# Designing an antibody Fv against a DUF6527 protein

The target is a DUF6527 family protein from Enterobacterales, or possibly one domain of it. Its site combines aromatic side chains with positively charged ones.

Target sequence: MCHILAKILRWLNFTHFDFITKKSKSYPLASEVNDEEIIFVTDSGVQKWACLRCPGQCGAVISLSLNQNRSPKWTLTTDLLNRSTLKPSIHQTNKCGCHFWITKGQVIWCKNGKPQKYN

Starting Fv: VH: QVQLVQSGAEVKKPGSSVKVSCKASGGTLYDYAVSWVRQAPGQGLEWMGGIIPVYGLTNYAQKFQGRVTITADESTSTAYMELSSLRSEDTAVYYCARGGLLLLRLHAGAFGPEVIWGQGTTVTVSS VL: QSALTQPASVSASPGQSITISCTGTSSDVRLDYDVSWYQQHPGKAPKLLIFDDDTRISGVSHRFSGSKSGNTASLTISGLQAEDEADYYCASYLNNDTLVFGTGTKVTVL

Co-folded model of the target and the binder:
């Protein structure tokens, strides 16, 4: 329901986002993580993971632990349009090297964090 | 879809060495954790070690330190496990696995929990 | 290196629930690290069910659940079915660099 409303509002230029959040009780397979989606893995009120496809388009799925008893860890908050904010920033240190924030579903690139595009 | 194809069954004499290959078909091993796990007949799973080719990092279980060598060839998308000084107790099925089996929670993609297993390679050590 | 200890076997009738324990055997093999659970049917490679103590992989039945308290992790199978007859292994870490599997549990469905 809220996903449809958010997309309509974006289409009409009333809001902006790169990612919409969907809940799941199970950790997704890589093939199940669509572009423009954050999979929020949560069960019985326990927040476990946030999974998203790299916005640098290297094809990798990025999985962020929401377990506050682990290190490293992230916090996820979601607005009424199912747009999430993740803290702290996300740094993929493999070949992609992307470094960014997710704020209300929008990618905010860190300085020099946006990877160079290959042809 | 990615498949891991291992080299064929081998029969070896005690004291010799074996080298098992694991080739990624439809994908790469370069920026993934690759582990080797064995299972003797009727026995449990035993982690031998692993490699992260992009970083050139290898780790071995203490039991195998000094007898096992794990390498990767990025040009052929192939990982190798060599076990020396073979004994009858080394008779087992040897699996390669991509992903999942190394502790790396900070960075995504190549190190997620999803595991792709090879079909296994039977190594028999007999006199 | 110390092993993670599991019961050798567990059996129950269809529809019942079972719990498989996984316990570190010394202060050096404490379950301070996340625990994973694997299912293995005869002649097949293992299949990951649960990682990070309690996180189920997509495609795994919700009848499987994991938990950890103190030095003991547990896998619970509710509504036991014939296809659940298999060997089950916990896995965890001795340190950041090395993995250890538990001793394994054969589950028999009566």
């Amino acid at each position: 329901m809220c996903h449809i409303l958010a997309k309509i509002l974006r289409w009409l230029n009333f809001t902006h986002f790169d990612f919409i959040t969907k809940k799941s009780k199970s950790y997704p397979l890589a093939s199940e993580v669509n572009d423009e989606e954050i999979i929020f893995v949560t069960d019985s009120g326990v927040q476990k993971w946030a999974c998203l496809r790299c916005p640098g388009q290297c094809g990798a799925v990025i999985s962020l632990s929401l377990n506050q008893n682990r290190s490293p860890k992230w916090t996820l908050t979601t607005d009424l349009l199912n747009r999430s904010t993740l803290k702290p920033s996300i740094h993929q240190t493999n070949k992609c090297g992307c470094h960014f924030w997710i704020t209300k579903g929008q990618v905010i690139w860190c300085k020099n964090g946006k990877p160079q595009k290959y042809n | 879809q990615v498949q891991l194809v291992q080299s064929g069954a081998e029969v070896k004499k005690p004291g010799s060495s074996v080298k098992v290959s694991c080739k990624a078909s439809g994908g790469t091993l370069y920026d993934y954790a690759v582990s080797w796990v064995r299972q003797a007949p009727g026995q449990g799973l035993e982690w031998m070690g692993g490699i992260i080719p992009v970083y050139g990092l290898t780790n071995y279980a203490q039991k195998f330190q000094g007898r096992v060598t794990i390498t990767a060839d990025e040009s052929t998308s192939t990982a190798y496990m060599e076990l020396s000084s073979l004994r009858s107790e080394d008779t087992a099925v040897y699996y390669c696995a991509r992903g999942g089996l190394l502790l790396l929670r900070l960075h995504a993609g190549a190190f997620g929990p999803e595991v792709i297993w090879g079909q296994g390679t039977t190594v028999t050590v007999s006199s | 290196q110390s092993a993670l200890t599991q019961p050798a076997s567990v059996s129950a009738s269809p529809g019942q629930s079972i719990t498989i324990s996984c316990t570190g055997t010394s202060s050096d093999v404490r379950l301070d690290y996340d625990v994973s659970w694997y299912q293995q049917h005869p002649g097949k490679a293992p299949k990951l069910l649960i990682f990070d103590d309690d996180t189920r992989i997509s495609g795994v039945s919700h009848r499987f659940s994991g938990s950890k308290s103190g030095n003991t992790a547990s896998l619970t199978i509710s509504g036991l079915q014939a296809e659940d007859e298999a060997d089950y292994y916990c896995a965890s870490y001795l340190n950041n660099d090395t993995l250890v599997f538990g001793t394994g549990t054969k589950v028999t469905v009566l």

Numbering runs sequentially along each chain rather than following an antibody scheme. Binder residues carry VH or VL, and unprefixed residues belong to the target.

At the start, VL CDR-L2 makes most of the contacts, meeting Tyr27 and Arg70 in target loops and Lys48 and Trp49 on a strand. VH CDR-H1 reaches Lys95. All structures and binding changes here are computed predictions, not measurements. Each variant is made from the current lead and compared with it.

## 1. VH R105Q

True or false: this CDR-H3 swap weakens binding.

Result: True, predicted binding weakens. VH Arg105 only grazes Pro72, and glutamine finds no lasting partner. So faint a contact hardly explains the loss, though arginine's charge or length may matter in this pose. The starting design remains the current lead.

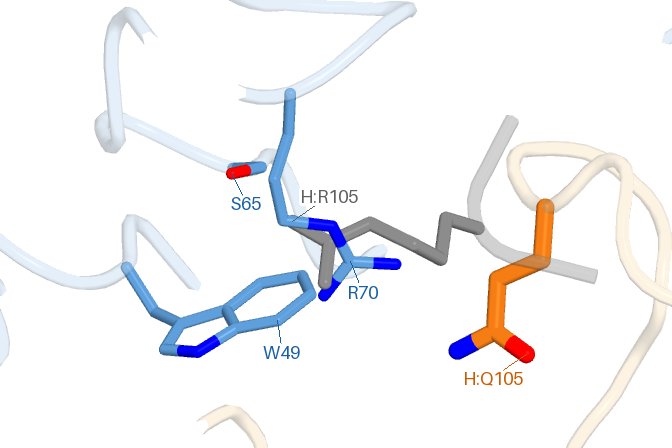
VH R105Q, with the old side chain in gray, the new in orange, and target Trp49, Ser65 and Arg70 in blue. These views use one predicted model apiece and draw its polar contacts as dashes; only those that persist from model to model count as bonds in the text.

## 2. VH A108I + VL S58T

Is binding diminished in this variant?

Result: Yes, it is predicted to fall sharply, and neither swap is kept. VH Ala108 brushes Ile62, Ser63, Gln92 and Asn94. VL Ser58 pairs its backbone with Tyr27, rests against Pro28 and hydrogen-bonds to Glu32. The variant cannot be placed reliably, perhaps because one or both branched replacements crowd their surroundings.

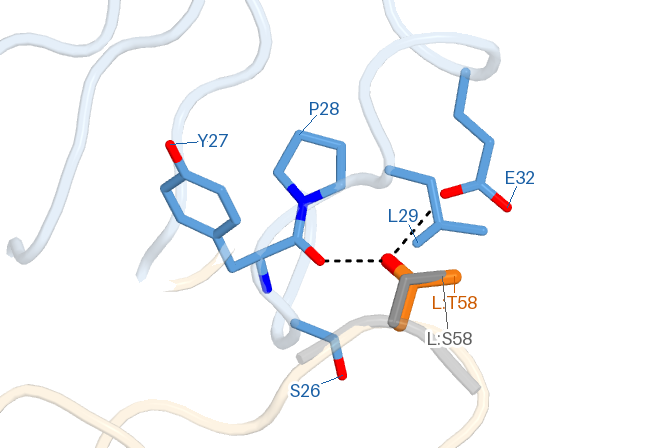
VL S58T beside target Tyr27, Pro28 and Glu32.

## 3. VH G109R + VL D54E

Should we expect these swaps to boost binding?

Result: No, expect a steep decline. VH Gly109 lies lightly against Val61 and Ile62, while VL Asp54 holds Lys48 through a salt bridge and a backbone hydrogen bond. Arginine adds bulk and glutamate extends the charge outward. With no dependable pose, their effects cannot be separated, and both are dropped.

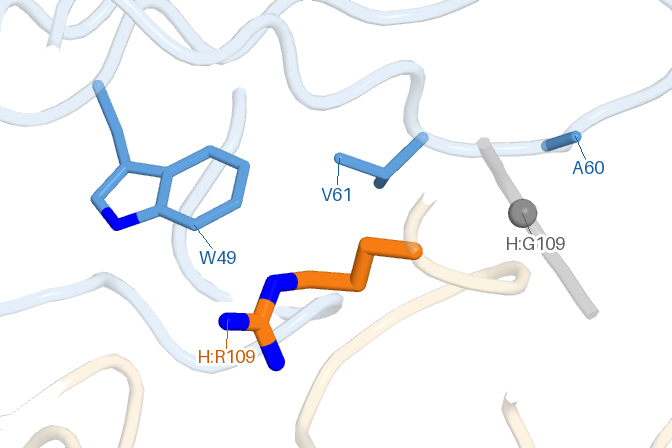
VH G109R laid onto the earlier pose, with target Trp49, Ala60 and Val61.

## 4. VH E114F

Is this variant an improvement or a regression?

Result: A large predicted regression, so glutamate stays. VH Glu114 in CDR-H3 hydrogen-bonds to the backbone of Ala30. Phenylalanine's side chain cannot, and its bulky ring may also fit poorly, but the modelled complex is too uncertain to tell.

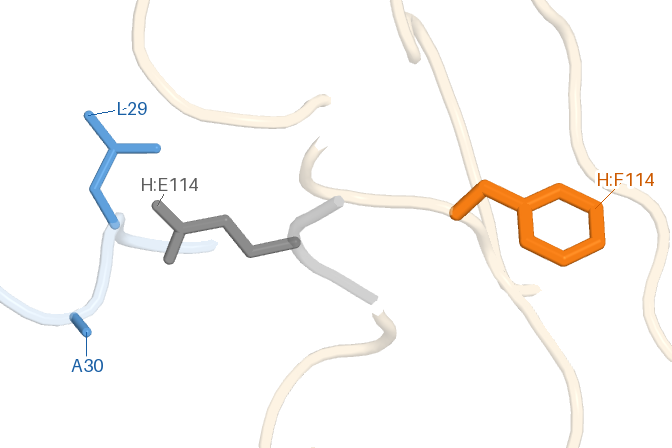
VH E114F laid onto the earlier pose, near target Leu29 and Ala30.

## 5. VH R105V

What's the verdict on valine here?

Result: Unfavourable, with far weaker predicted binding. Arginine's glancing contact with Pro72 does not explain why the whole pose becomes uncertain. A short, branched side chain may alter the shape of CDR-H3. The swap is discarded.

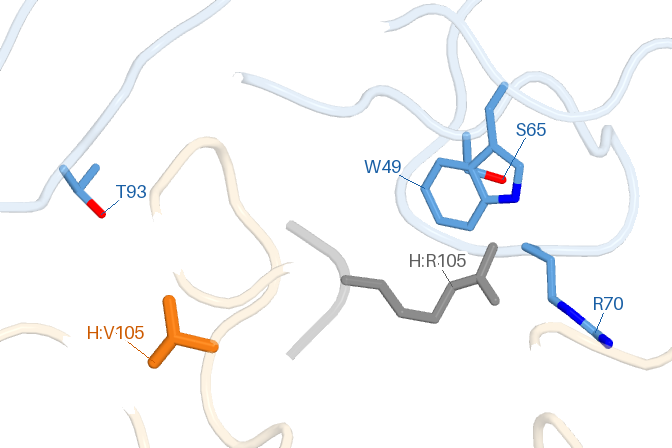
VH R105V laid onto the earlier pose, with target Trp49, Ser65, Arg70 and Thr93.

## 6. VH R105F

True or false: phenylalanine here makes a weaker binder.

Result: True, it is predicted to be weaker. The ring finds no steady contact, the pose shifts, and VH Glu114 loses its bond to Ala30. Arginine stays, having outperformed polar, branched and aromatic replacements, which suggests an indirect role in the starting design.

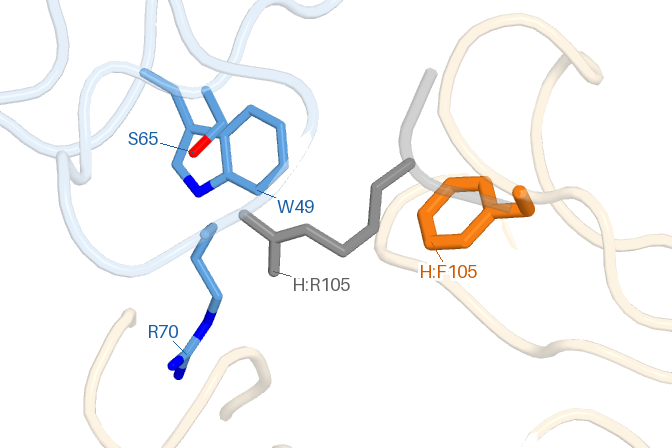
VH R105F with target Trp49, Ser65 and Arg70.

## 7. VL F51V + VL S58E

Does this pair diminish binding?

Result: Yes, predicted binding is greatly diminished, and both swaps are rejected. VL Phe51, a framework residue, lies against Tyr27 and Trp49. Valine offers those rings less surface, while glutamate in place of VL Ser58 could repel Glu32. Either might explain why no credible pose emerges.

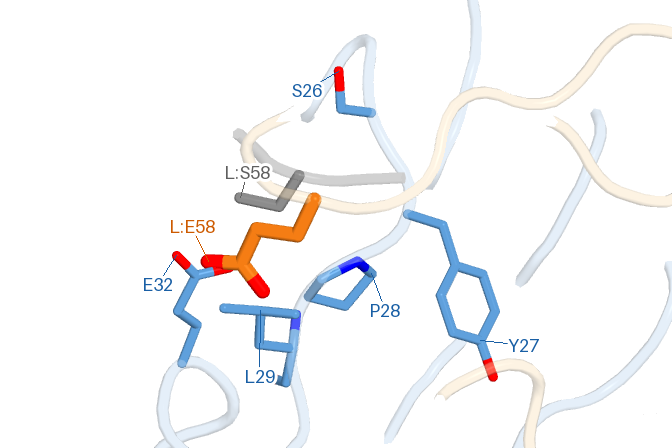
VL S58E laid onto the earlier pose, beside target Tyr27, Pro28 and Glu32.

## 8. VL T55V

Should we expect a boost from this CDR-L2 swap?

Result: Yes, a boost is predicted. VL Thr55 rests on Lys48, whereas valine also engages Tyr27 and Trp49. Exchanging a hydroxyl for a methyl preserves the shape and probably suits these aromatic neighbours better. The gain comes even though VH Glu114 loses its bond to Ala30. This variant becomes the current lead.

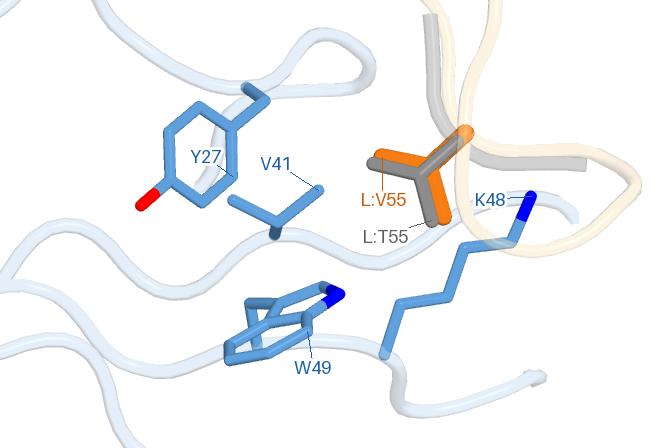
VL T55V among target Tyr27, Val41, Lys48 and Trp49.

## 9. VH A110P + VL V55T

Is this an improvement or a regression from the current lead?

Result: A predicted regression, so neither swap stays. VH Ala110 only skims the target, while proline settles against Asn94. The restored VL Thr55 keeps valine's partners but is more polar. VL Arg56 gains a salt bridge to Asp43, and VL Asp52 loses a hydrogen bond to Trp49. Undoing the valine plausibly contributes, although proline may too.

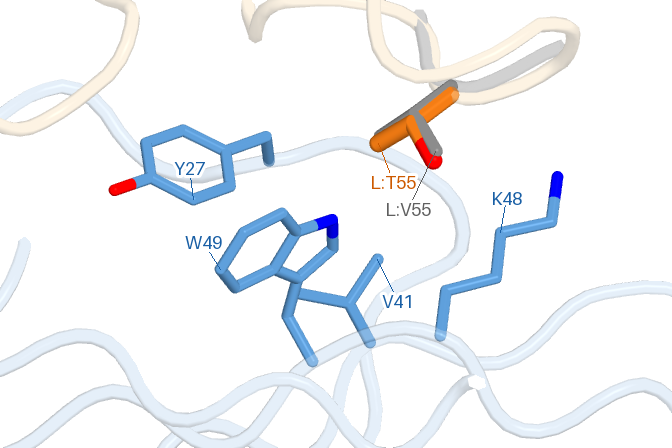
VL V55T among target Tyr27, Val41, Lys48 and Trp49.

## 10. VL V55L + VL S58N

What's the verdict on these CDR-L2 swaps?

Result: Strongly unfavourable for predicted binding, and the current lead stands. VL Val55 and VL Ser58 both contact Tyr27, and both replacements are larger. Crowding is a reasonable guess, but there is no trustworthy pose to check it against.

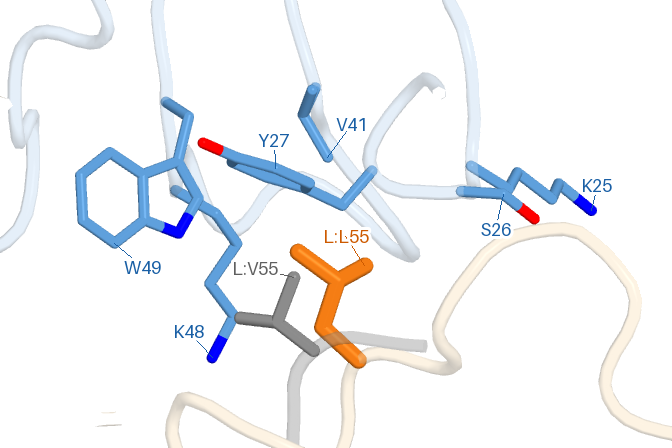
VL V55L with target Tyr27, Val41, Lys48 and Trp49.

## 11. VH G100E + VL D34P

True or false: this pair weakens binding.

Result: False, predicted binding strengthens. In CDR-L1, VL Asp34 scarcely reaches Arg70, whereas proline sits against it. Neither VH Gly100 nor its replacement makes steady contact.

The pose also shifts. VH Leu102 now meets Trp49, VH Leu103 meets Trp74, and VH Asp31 rests against Lys95. Meanwhile VH Ala108 leaves Trp74, and VH Gly109 loses a backbone bond to Ser63. Removing glycine and adding proline both restrict backbone freedom, so either could encourage this rearrangement. Both enter the current lead.

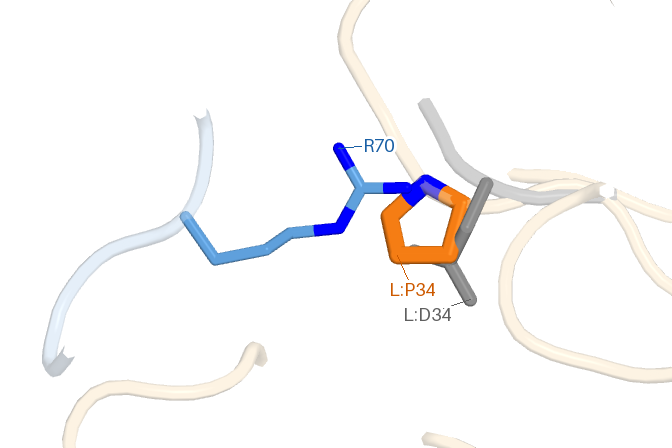
VL D34P beside target Arg70.

## 12. VH Y55V + VL D54Y

Is binding diminished here?

Result: Yes, modelled binding is diminished. In CDR-H2, valine loses the light touch of VH Tyr55 on Asn94. VL Tyr54 keeps the backbone bond to Lys48, leans on Val46 and Lys48, and hydrogen-bonds to Asn67, but gives up aspartate's salt bridge. That charge pair may outweigh the added contacts, though the VH swap clouds the comparison. Neither is retained.

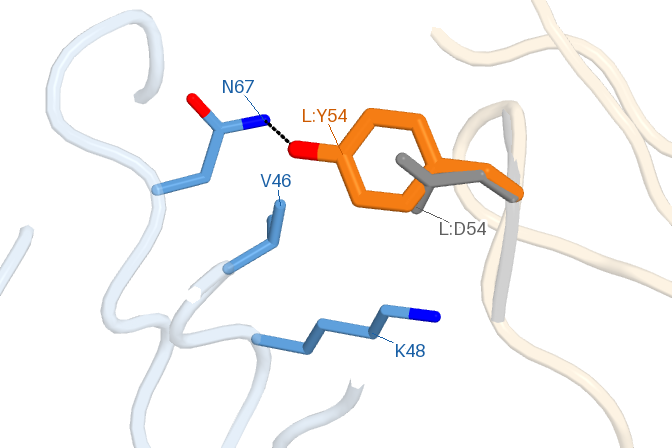
VL D54Y with target Val46, Lys48 and Asn67.

## 13. VH L102F

Should we expect this CDR-H3 swap to boost binding?

Result: No, expect essentially no change. Phenylalanine keeps leucine's contact with Trp49 and adds Ser63. Either hydrophobic side chain appears adequate, and the current lead keeps leucine.

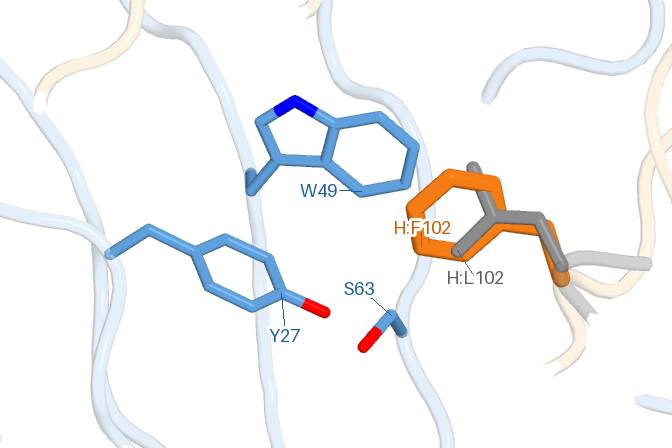
VH L102F with target Tyr27, Trp49 and Ser63.

## 14. VH R105T + VL D32E + VL I57S + VL S58G

Is this combination an improvement or a regression?

Result: A severe predicted regression, and it is set aside. In the current lead, VH Arg105 has no stable contact and VL Asp32 only grazes Arg70. The CDR-L2 swaps seem likelier causes: they remove the VL Ile57 side chain that covers Tyr27 and the VL Ser58 hydroxyl near Glu32. The variant's pose is unreliable, and no swap is isolated.

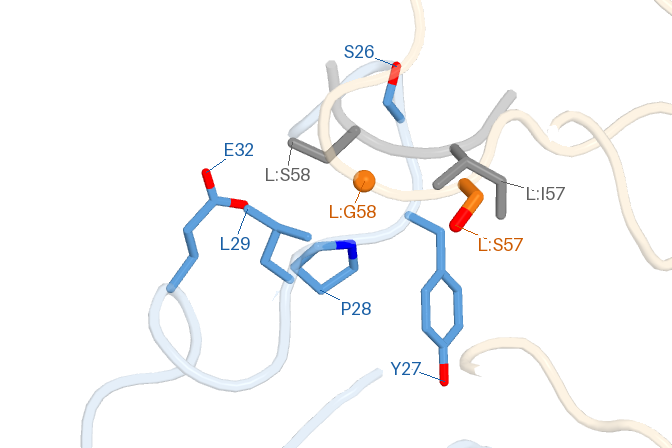
VL I57S + VL S58G beside target Tyr27, Pro28 and Glu32.

## 15. VH L102F + VH R105Q + VH L106R + VL R56I

What's the verdict on this combination?

Result: Favourable, as predicted binding improves. VH Phe102 again touches Trp49 and Ser63. VH positions 105 and 106 make no steady contact before or after, and VL Ile56 preserves arginine's backbone bond to Tyr27. Elsewhere, VL His62 gains a hydrogen bond to Ser26, and VL Lys68 no longer sits near Arg70, possibly easing repulsion.

Alone, VH L102F is neutral and VH R105Q harms the starting design, so the gain may come from the other swaps or from their combination. All four join the current lead.

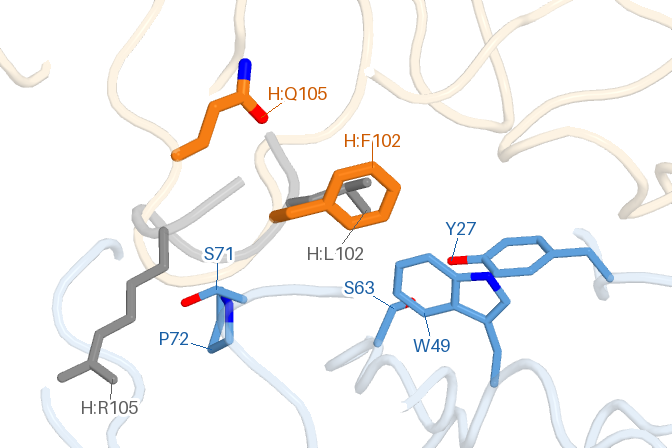
VH L102F + VH R105Q with target Trp49, Ser63, Ser71 and Pro72.

## 16. VL P34H + VL D52K

True or false: these swaps make a weaker binder.

Result: True, predicted binding is far weaker. VL Pro34 rests on Arg70, while VL Asp52 forms a salt bridge with it and both touches and hydrogen-bonds to Trp49. Lysine would turn that charge attraction into repulsion, and histidine removes proline's constraint. Either could account for the lack of a convincing pose, and both are dropped.

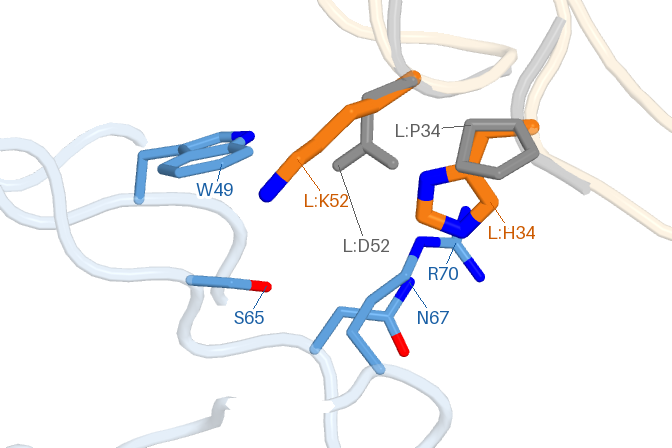
VL P34H + VL D52K laid onto the earlier pose, with target Trp49, Asn67 and Arg70.

## 17. VH L104E

Does this CDR-H3 swap diminish binding?

Result: No, predicted binding is about the same. Leucine and glutamate both lie against Pro72, suggesting that glutamate's carbon stem supplies enough contact. The current lead is unchanged.

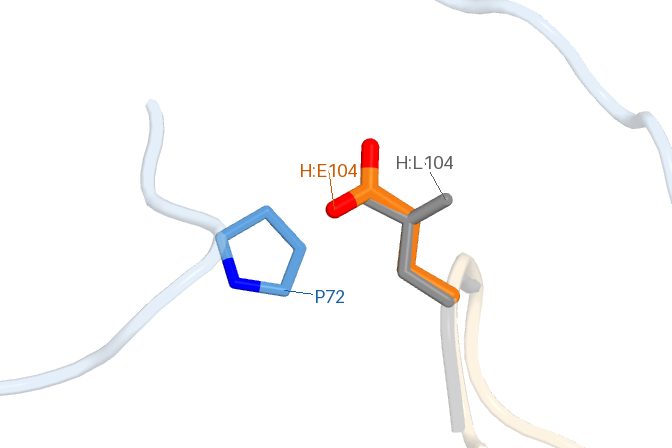
VH L104E beside target Pro72.

## The resulting design

Variant 15 is the overall best, with a confidently modelled interface and far better predicted binding than the start. It carries G100E + L102F + R105Q + L106R in VH and D34P + T55V + R56I in VL.

Final Fv: VH: QVQLVQSGAEVKKPGSSVKVSCKASGGTLYDYAVSWVRQAPGQGLEWMGGIIPVYGLTNYAQKFQGRVTITADESTSTAYMELSSLRSEDTAVYYCARGELFLLQRHAGAFGPEVIWGQGTTVTVSS VL: QSALTQPASVSASPGQSITISCTGTSSDVRLDYPVSWYQQHPGKAPKLLIFDDDVIISGVSHRFSGSKSGNTASLTISGLQAEDEADYYCASYLNNDTLVFGTGTKVTVL

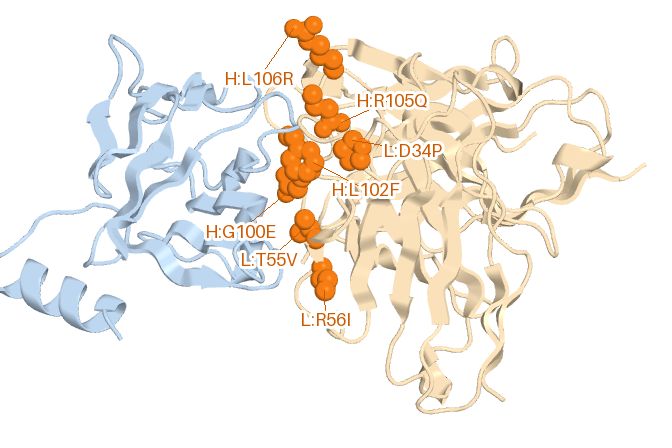
The final complex, with the target in pale blue, the binder in pale orange and side chains changed from the start as orange spheres.

## What does this target want?

The predictions favour nonpolar cover for Tyr27 and Trp49, supplied by VL Phe51, VL Val55, VL Ile57, VH Pro113 and either leucine or phenylalanine at VH 102. Valine at VL 55 is the only gain traced to a single swap. VH Leu103 extends this cover to Ile62 and Trp74, while VH 104 accepts leucine or glutamate.

They also favour acidic partners for the target's positive charges: VL Asp52 and VL Asp53 for Arg70, with VL Pro34 alongside, VL Asp54 for Lys48, and VH Asp31 for Lys95. The backbones of VL 56 and VL 58 pair with Tyr27.

The predictions argue against removing those acids, placing phenylalanine at VH 114, or assuming that a CDR-H3 residue with little contact is free to change. They also favour keeping the small, polar VL Ser58, since every variant that replaces it fares far worse, although each carries other swaps too.